# Shaping a minibinder for a hemolysin-type calcium-binding region

A tyrosine, with a broad aromatic ring and a hydroxyl that can hydrogen bond, stands out on one strand of the hemolysin-type calcium-binding region from Limnospira. This protein, possibly one domain of a larger chain, is the target of an 80-residue minibinder. Every structure and outcome here is computed, and none comes from a binding measurement.

Target sequence: MFSDIITQNGLTFAMASPANDFMIVSELPDEQIARLSSPGLPQAIALLPGDDYLVNDAQGRILLGHQGNDTIIGNSGNDTIYGGQNDDYLNGGSGDDLLFGNRGNDTIYGGSGNDTIYGGVGNDWIVGGSGNNV

Starting binder: SKVYKDNPLDLAEVAKNNKDLVDLAVKAAADDPELVKEAEDKFDDFVKKNEKKGTVSAEALADLQDELPKLVFKGFGLPQ

Computed backbone of the complex, before any changes:
Amino acid sequence: MFSDIITQNGLTFAMASPANDFMIVSELPDEQIARLSSPGLPQAIALLPGDDYLVNDAQGRILLGHQGNDTIIGNSGNDTIYGGQNDDYLNGGSGDDLLFGNRGNDTIYGGSGNDTIYGGVGNDWIVGGSGNNV
Amino acid sequence: SKVYKDNPLDLAEVAKNNKDLVDLAVKAAADDPELVKEAEDKFDDFVKKNEKKGTVSAEALADLQDELPKLVFKGFGLPQ
């Protein structure tokens, strides 16, 4: 579960702990799911330092890995993912995703949909995926 | 899908694609006018420094992306 969830100024912001966290948003306690499901602007999740694992739900969000070797999976929705520092694994999933490896040697999959991917600094492995296969 | 591995990067596209991070920092800092100014200045200075060339390095973008999340945390009164 998230260490804190703050709603102010039209923004819901959730933070993991500085430890190595493992979170699947769809499996959180119902109270946290309800707080993260507020309508309006895209919400943000920050993993903080530590080697973290995050699987987002279907809602488009801003996902911040920060420091550490993180695994961030956007699932569906139009996600914006920042790997941060160190070597990250990013998967946009379905939807039109915006993915930044930032620093480090990152592995980045766009998935399906019209994705925009910036490898950033370091030796990155990037598979853009495809748009619609019609 | 567009994949940007090369250096330098187009400034206009980079600025557009990082607007959400700037907006996040500004919203986090909204109760502190000096912190709002700091967030806006970091982004504006990044744009102004590079606008004549129209391009930025991956390193310059990474520097911006290192700093803006720190302002988000500071805006919420959280450790960085």

The tyrosine is the target's Tyr118. The binder's first strand pairs with the target strand that carries it, while binder helices 1 and 3 stretch across the target's face toward a hydrophobic patch around Phe13. Each step modifies the best design so far, and replacements always refer to binder residues.

## The paired strand and the Phe13 patch

Is the Lys2→His variant predicted to bind less well than the starting design? No, about as well, and it is not adopted. Lys2, in the binder's first strand, makes backbone hydrogen bonds with target Asp115 and Ile117. Histidine gives these up but hydrogen bonds to target Gly111, Asp115 and Asn133, while binder Ser1 takes over the backbone pairing with Asp115. The old and new bonds may roughly balance.

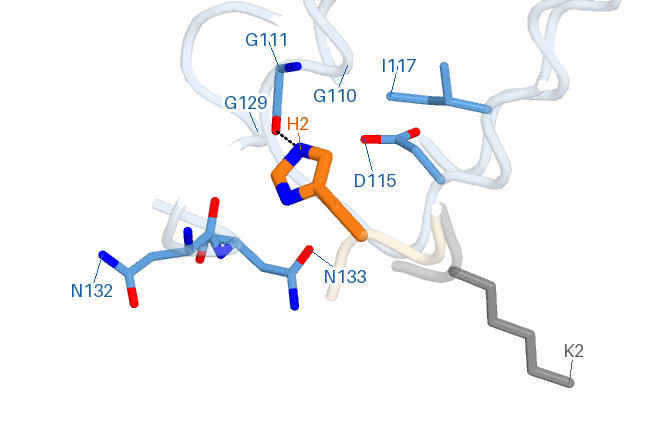
Lys2→His near target Asp115, Ile117 and Asn133, with the old binder laid onto the new pose, the old side chain gray, the new one orange and target residues blue. Each close-up shows one of several predicted models, with close polar atoms joined by dashes; the discussion ignores those that don't recur across predictions.

Leu78→Lys: keep or toss, going by predicted binding? Either, since it hardly changes, so leucine stays. From the binder's tail, Leu78 rests against target Ile6, Phe13 and Met15. The charged lysine finds no lasting contact on that greasy surface, but binder Phe73 now reaches Met15 and binder Leu61 meets target Phe100, which may compensate.

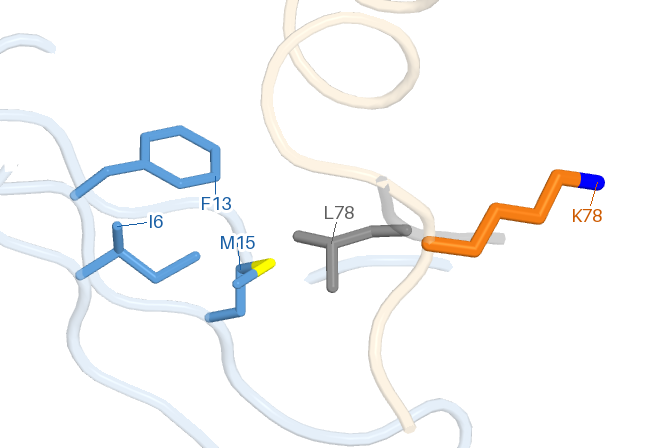
Leu78→Lys with target Ile6, Phe13 and Met15.

Does Lys27→Asp + Phe76→Asn sacrifice predicted binding strength? Yes, and the pair is dropped. In helix 1, position 27 loses a backbone hydrogen bond with target Asn9. In helix 3, Phe76 covers target Ile6, Gln8, Leu11 and Phe13, whereas the small, polar asparagine reaches only Ile6. Uncovering the hydrophobic patch is a plausible cost, though either replacement could be responsible.

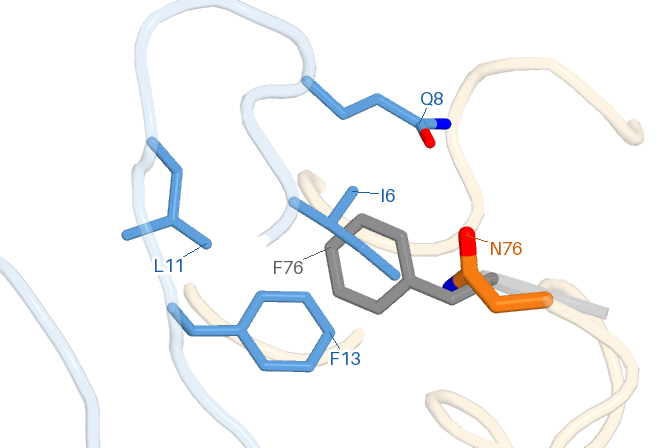
Phe76→Asn with target Ile6, Gln8, Leu11 and Phe13.

Does the Lys2→Tyr variant bind less well in the model than the best design so far? No, about equally, and Lys2 remains. The ring lies against target Asp115, Ile117, Gly128 and Gly129 in place of the lysine's backbone bonds, and binder Ser1 again pairs with Asp115. This end of the strand seems able to rearrange around quite different side chains.

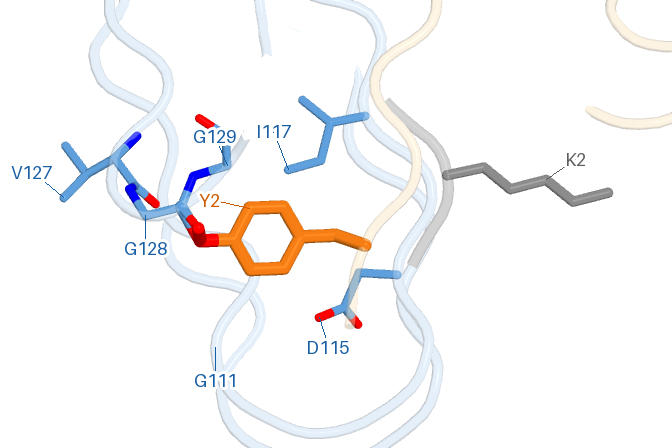
Lys2→Tyr near target Asp115, Ile117, Gly128 and Gly129, with the old binder laid onto the new pose.

## Around the target's Arg103 and Tyr118

Ala62→Pro + Gln65→Thr: keep or toss? Toss, because predicted binding worsens. Both sit in helix 3. Proline adds target Asn102 and Val121 to alanine's contact with Arg103, and threonine, like glutamine, touches target Tyr82 and Phe100 and hydrogen bonds to Asn102. The contacts do not explain the decline. Proline lacks the backbone hydrogen a helix needs, and threonine is a poor helix former, so strain is a possible cause.

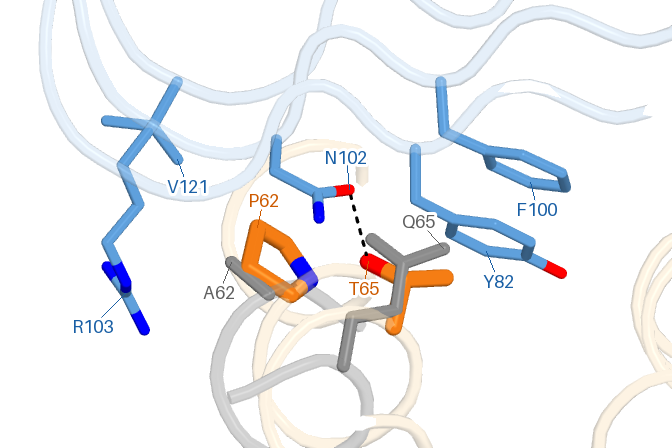
Ala62→Pro + Gln65→Thr with target Tyr82, Phe100, Asn102, Arg103 and Val121.

Does Asn17→Ile + Phe76→Leu cost the design binding strength? Yes, the prediction weakens, and neither is retained. Asn17, in helix 1, touches target Leu98 and hydrogen bonds to Tyr118. Isoleucine adds contact with target Phe100 but cannot make that bond. Meanwhile Leu76 holds on to target Gln8 and Phe13 but loses Ile6 and Leu11. Either loss could matter.

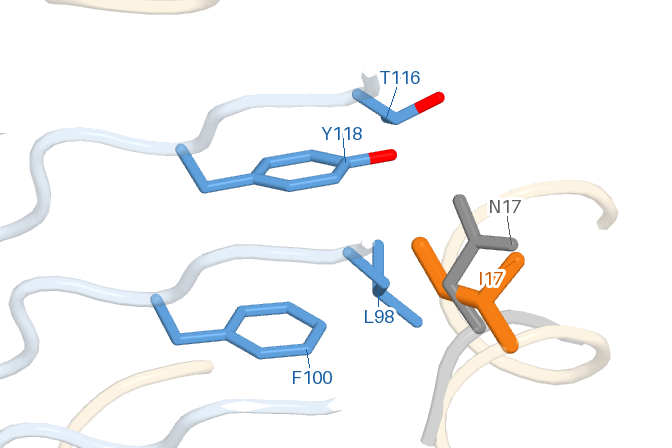
Asn17→Ile with target Leu98, Phe100, Thr116 and Tyr118.

Is the Glu59→Val + Asp63→Pro variant expected to bind less well? Yes, and it is set aside. Before the change, Glu59 touches target Val121 and Asp63 forms a salt bridge with target Arg103. The variant's placement is too uncertain for its contacts to be read. Removing acidic groups near an arginine and putting proline inside helix 3 are both plausible liabilities.

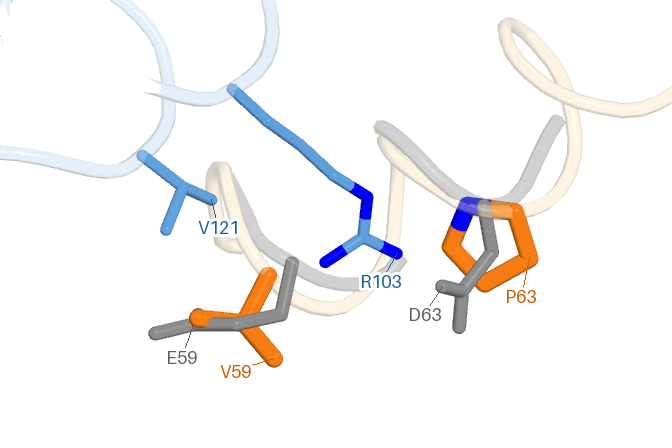
Glu59→Val + Asp63→Pro with target Arg103 and Val121.

Asn17→Asp: keep or toss? Keep, as predicted binding improves, making this the best design so far. Like asparagine, aspartate touches target Leu98 and Tyr118 and hydrogen bonds to the tyrosine. The contacts alone therefore do not account for the gain, although a charged carboxylate may be a stronger acceptor for the tyrosine hydroxyl than a neutral amide.

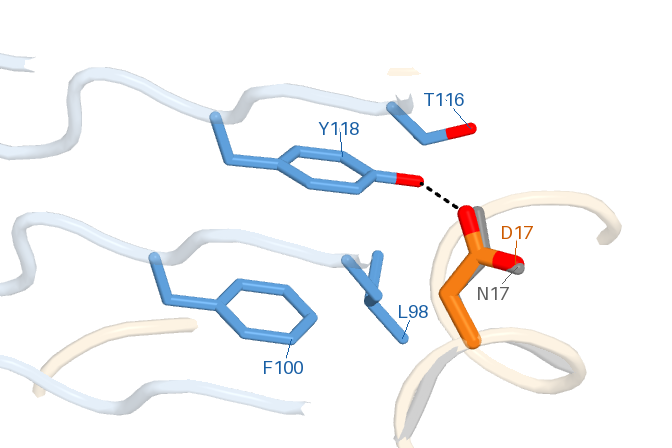
Asn17→Asp with target Leu98, Phe100, Thr116 and Tyr118.

## Helix 3 along the target's aromatic face

Does Phe76→Tyr sacrifice binding strength? No, predicted strength is roughly preserved, and phenylalanine stays. Tyrosine covers the same target residues: Ile6, Gln8, Leu11 and Phe13. The ring apparently does the work, and the added hydroxyl brings no evident benefit.

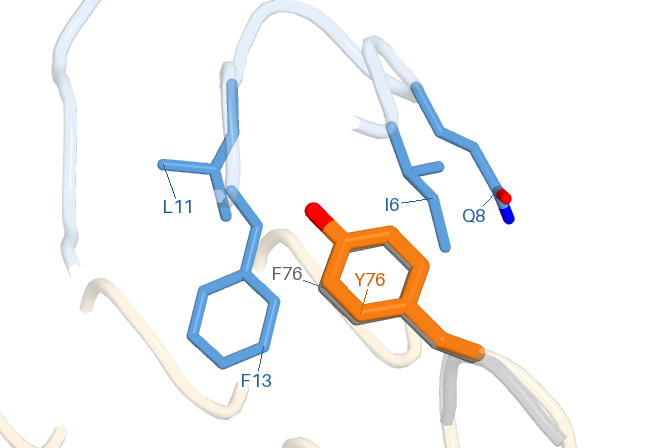
Phe76→Tyr with target Ile6, Gln8, Leu11 and Phe13.

Is the Gln65→Arg variant modelled to bind less well than the best design so far? Yes, so it is discarded. Arginine retains glutamine's contacts with target Tyr82, Phe100 and Asn102, including the hydrogen bond, but binder Asp66 loses its close packing against target Arg103. Extra length or a positive charge near Arg103 might be unwelcome, though the contacts offer no clear answer.

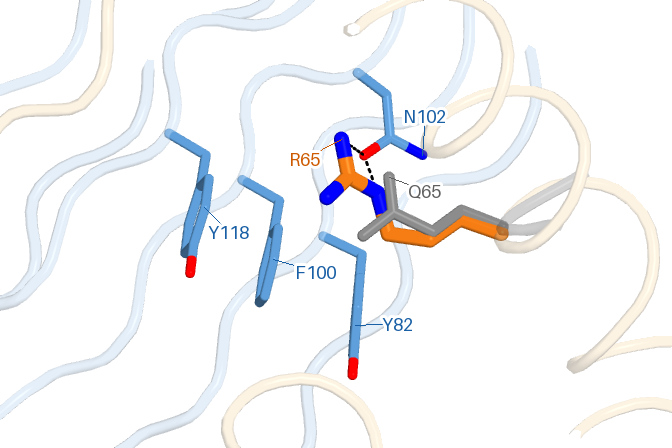
Gln65→Arg with target Tyr82, Phe100, Asn102 and Tyr118.

Leu9→Ala + Phe76→Ser: keep or toss? Toss, since computed binding declines. Leu9, in the loop before helix 1, leans on target Tyr118, which alanine only grazes. Ser76 retains just Phe13 of its target partners, and binder Phe73 slips away from target Phe13 and Ala46. Hydrophobic cover thins in two places, and their shares of the loss cannot be separated.

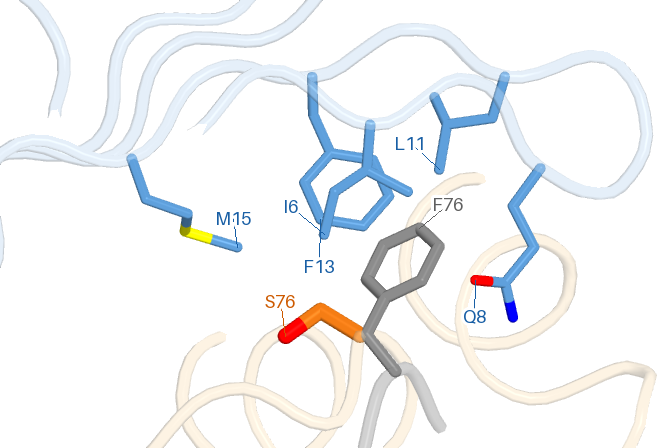
Phe76→Ser with target Ile6, Gln8, Leu11, Phe13 and Met15.

Does Gln65→Trp + Phe73→Tyr give up predicted binding strength? Yes, and the pair is not carried forward. Tryptophan extends to target Tyr118 but forfeits the hydrogen bond to Asn102. Tyr73 keeps phenylalanine's contacts with target Phe13, Ala46, Leu48 and His66, while losing Met15. Position 65 is a reasonable suspect, given the result with arginine, but this step does not isolate it.

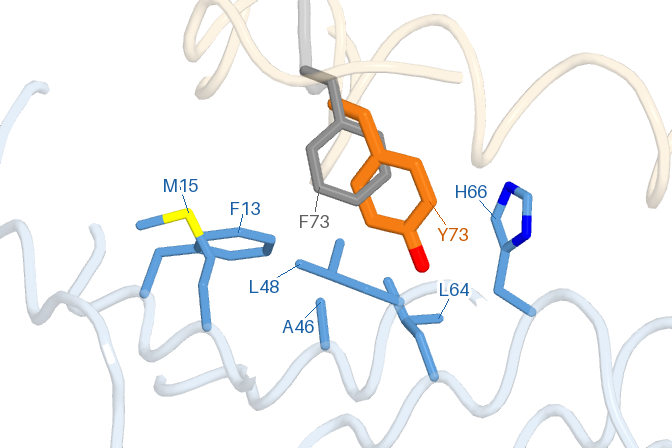
Phe73→Tyr with target Phe13, Met15, Ala46, Leu48, Leu64 and His66.

Is the Pro69→Ile + Phe73→Tyr variant predicted to bind less well? No, it is predicted to bind better and becomes the best design so far. Pro69 touches target His66, and isoleucine only brushes His66 and Tyr82. Tyr73 trades target Phe13 and Met15 for Leu64 and hydrogen bonds to the backbone of Leu47. Binder Asp66 gains a hydrogen bond to target Gln85, although Gln65 loses packing. Removing proline may let helix 3 settle and seat the tyrosine better, but the credit belongs to the pair.

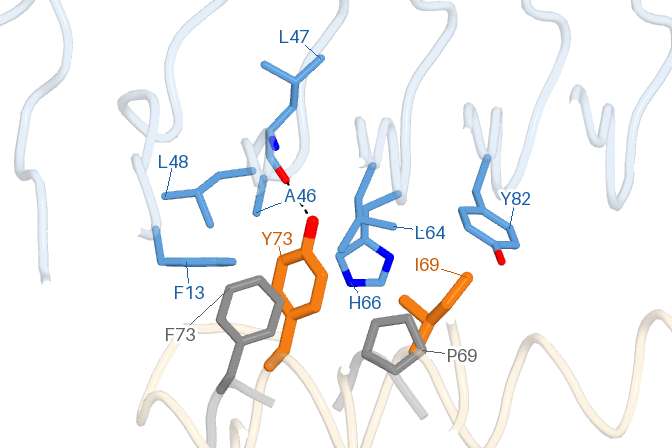
Pro69→Ile + Phe73→Tyr with target Phe13, Ala46, Leu47, Leu48, Leu64, His66 and Tyr82.

## Helix 1 and its neighbours on helix 3

Leu24→Trp + Phe76→Leu: keep or toss? Keep, because predicted binding improves, and later work builds on both. Leu24, in helix 1, touches target Leu11, Ala44 and Ile62. Tryptophan leaves Leu11 but spreads onto Phe13, Pro42 and Leu64. Leu76 preserves the contacts phenylalanine has in this design, with target Gln8, Leu11 and Phe13. Binder Lys27 and Ala28 also gain hydrogen bonds with target Leu41 and Asn9, respectively. Since Leu76 appeared earlier in a weaker variant, the broad indole is an appealing explanation, but it is never tested alone.

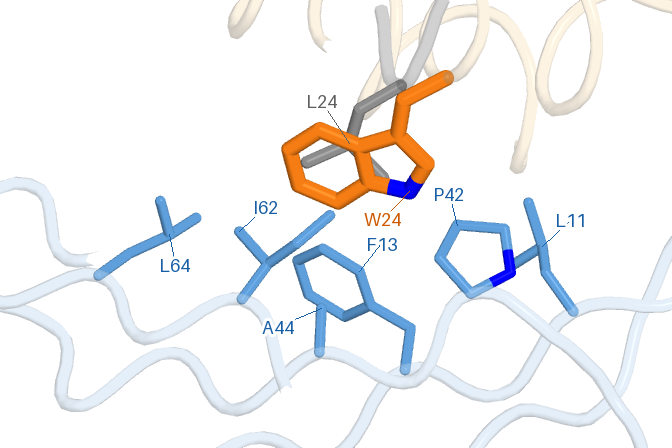
Leu24→Trp with target Leu11, Phe13, Pro42, Ala44, Ile62 and Leu64.

Does Leu21→Gly + Ala62→Ile sacrifice binding strength? No, the prediction is about level, and the design is left as it was. Glycine nearly abandons leucine's contact with target Tyr82, while isoleucine adds target Asn102 and Val121 to the contact with Arg103. Binder Glu59 gains a salt bridge to Arg103 as Asp66 loses one. These gains and losses may cancel.

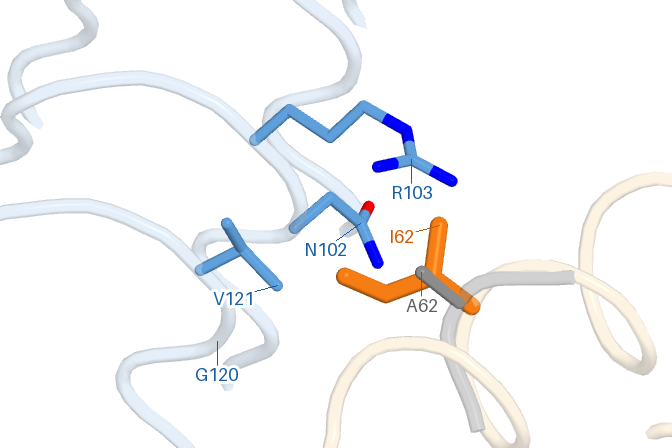
Ala62→Ile with target Asn102, Arg103, Gly120 and Val121.

Is the Ala28→Leu variant expected to bind less well than the best design so far? Yes, far less well, and it is rejected. The backbone hydrogen bond from this helix 1 position moves from target Asn9 to Gln8, and leucine presses against target Leu11 and Phe13. Binder Lys27 loses its contact with target Gly10 and its bond to Leu41. The larger side chain probably crowds a patch already occupied by binder Trp24 and Leu76.

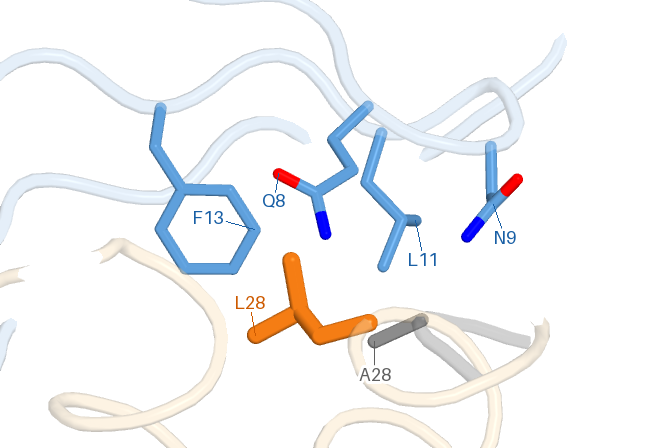
Ala28→Leu with target Gln8, Asn9, Leu11 and Phe13.

## The whole interface

The best design overall carries Asn17→Asp + Leu24→Trp + Pro69→Ile + Phe73→Tyr + Phe76→Leu. It is predicted to bind far better than the starting design, and its interface is modelled with confidence.

Final binder: SKVYKDNPLDLAEVAKDNKDLVDWAVKAAADDPELVKEAEDKFDDFVKKNEKKGTVSAEALADLQDELIKLVYKGLGLPQ

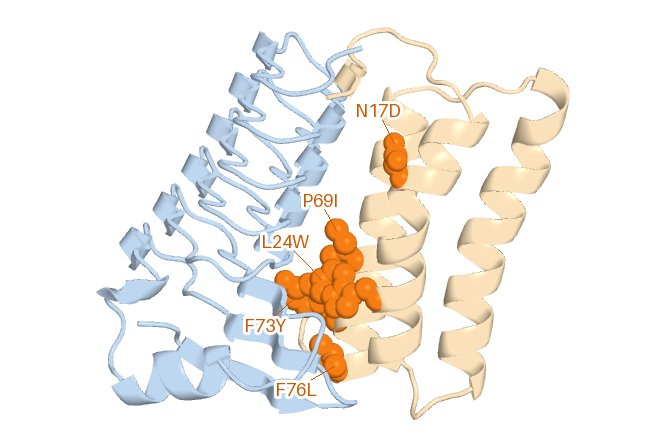
The final complex, with the target pale blue, the binder pale orange and side chains that differ from the start as orange spheres.

The predictions favor a binder that pairs its first strand with target Asp115, Ile117 and Gly119 and offers Tyr118 a hydrogen bond acceptor, with aspartate at binder position 17 preferred over asparagine. Around target Phe13, they favor substantial hydrophobic side chains, here Trp24 together with Leu76, beside a small Ala28. Along helix 3, they favor Ile69 with Tyr73 near target Leu64 and His66, and neutral Gln65 bonding to target Asn102. Acidic Asp63 and Asp66 face target Arg103, though neither is tested alone. Binder positions 2 and 78 appear more forgiving.

The clearest things to avoid are leucine at position 28 and arginine at 65. Small polar residues at 76 and new prolines in helix 3 also look unfavorable, although they appear only alongside other replacements.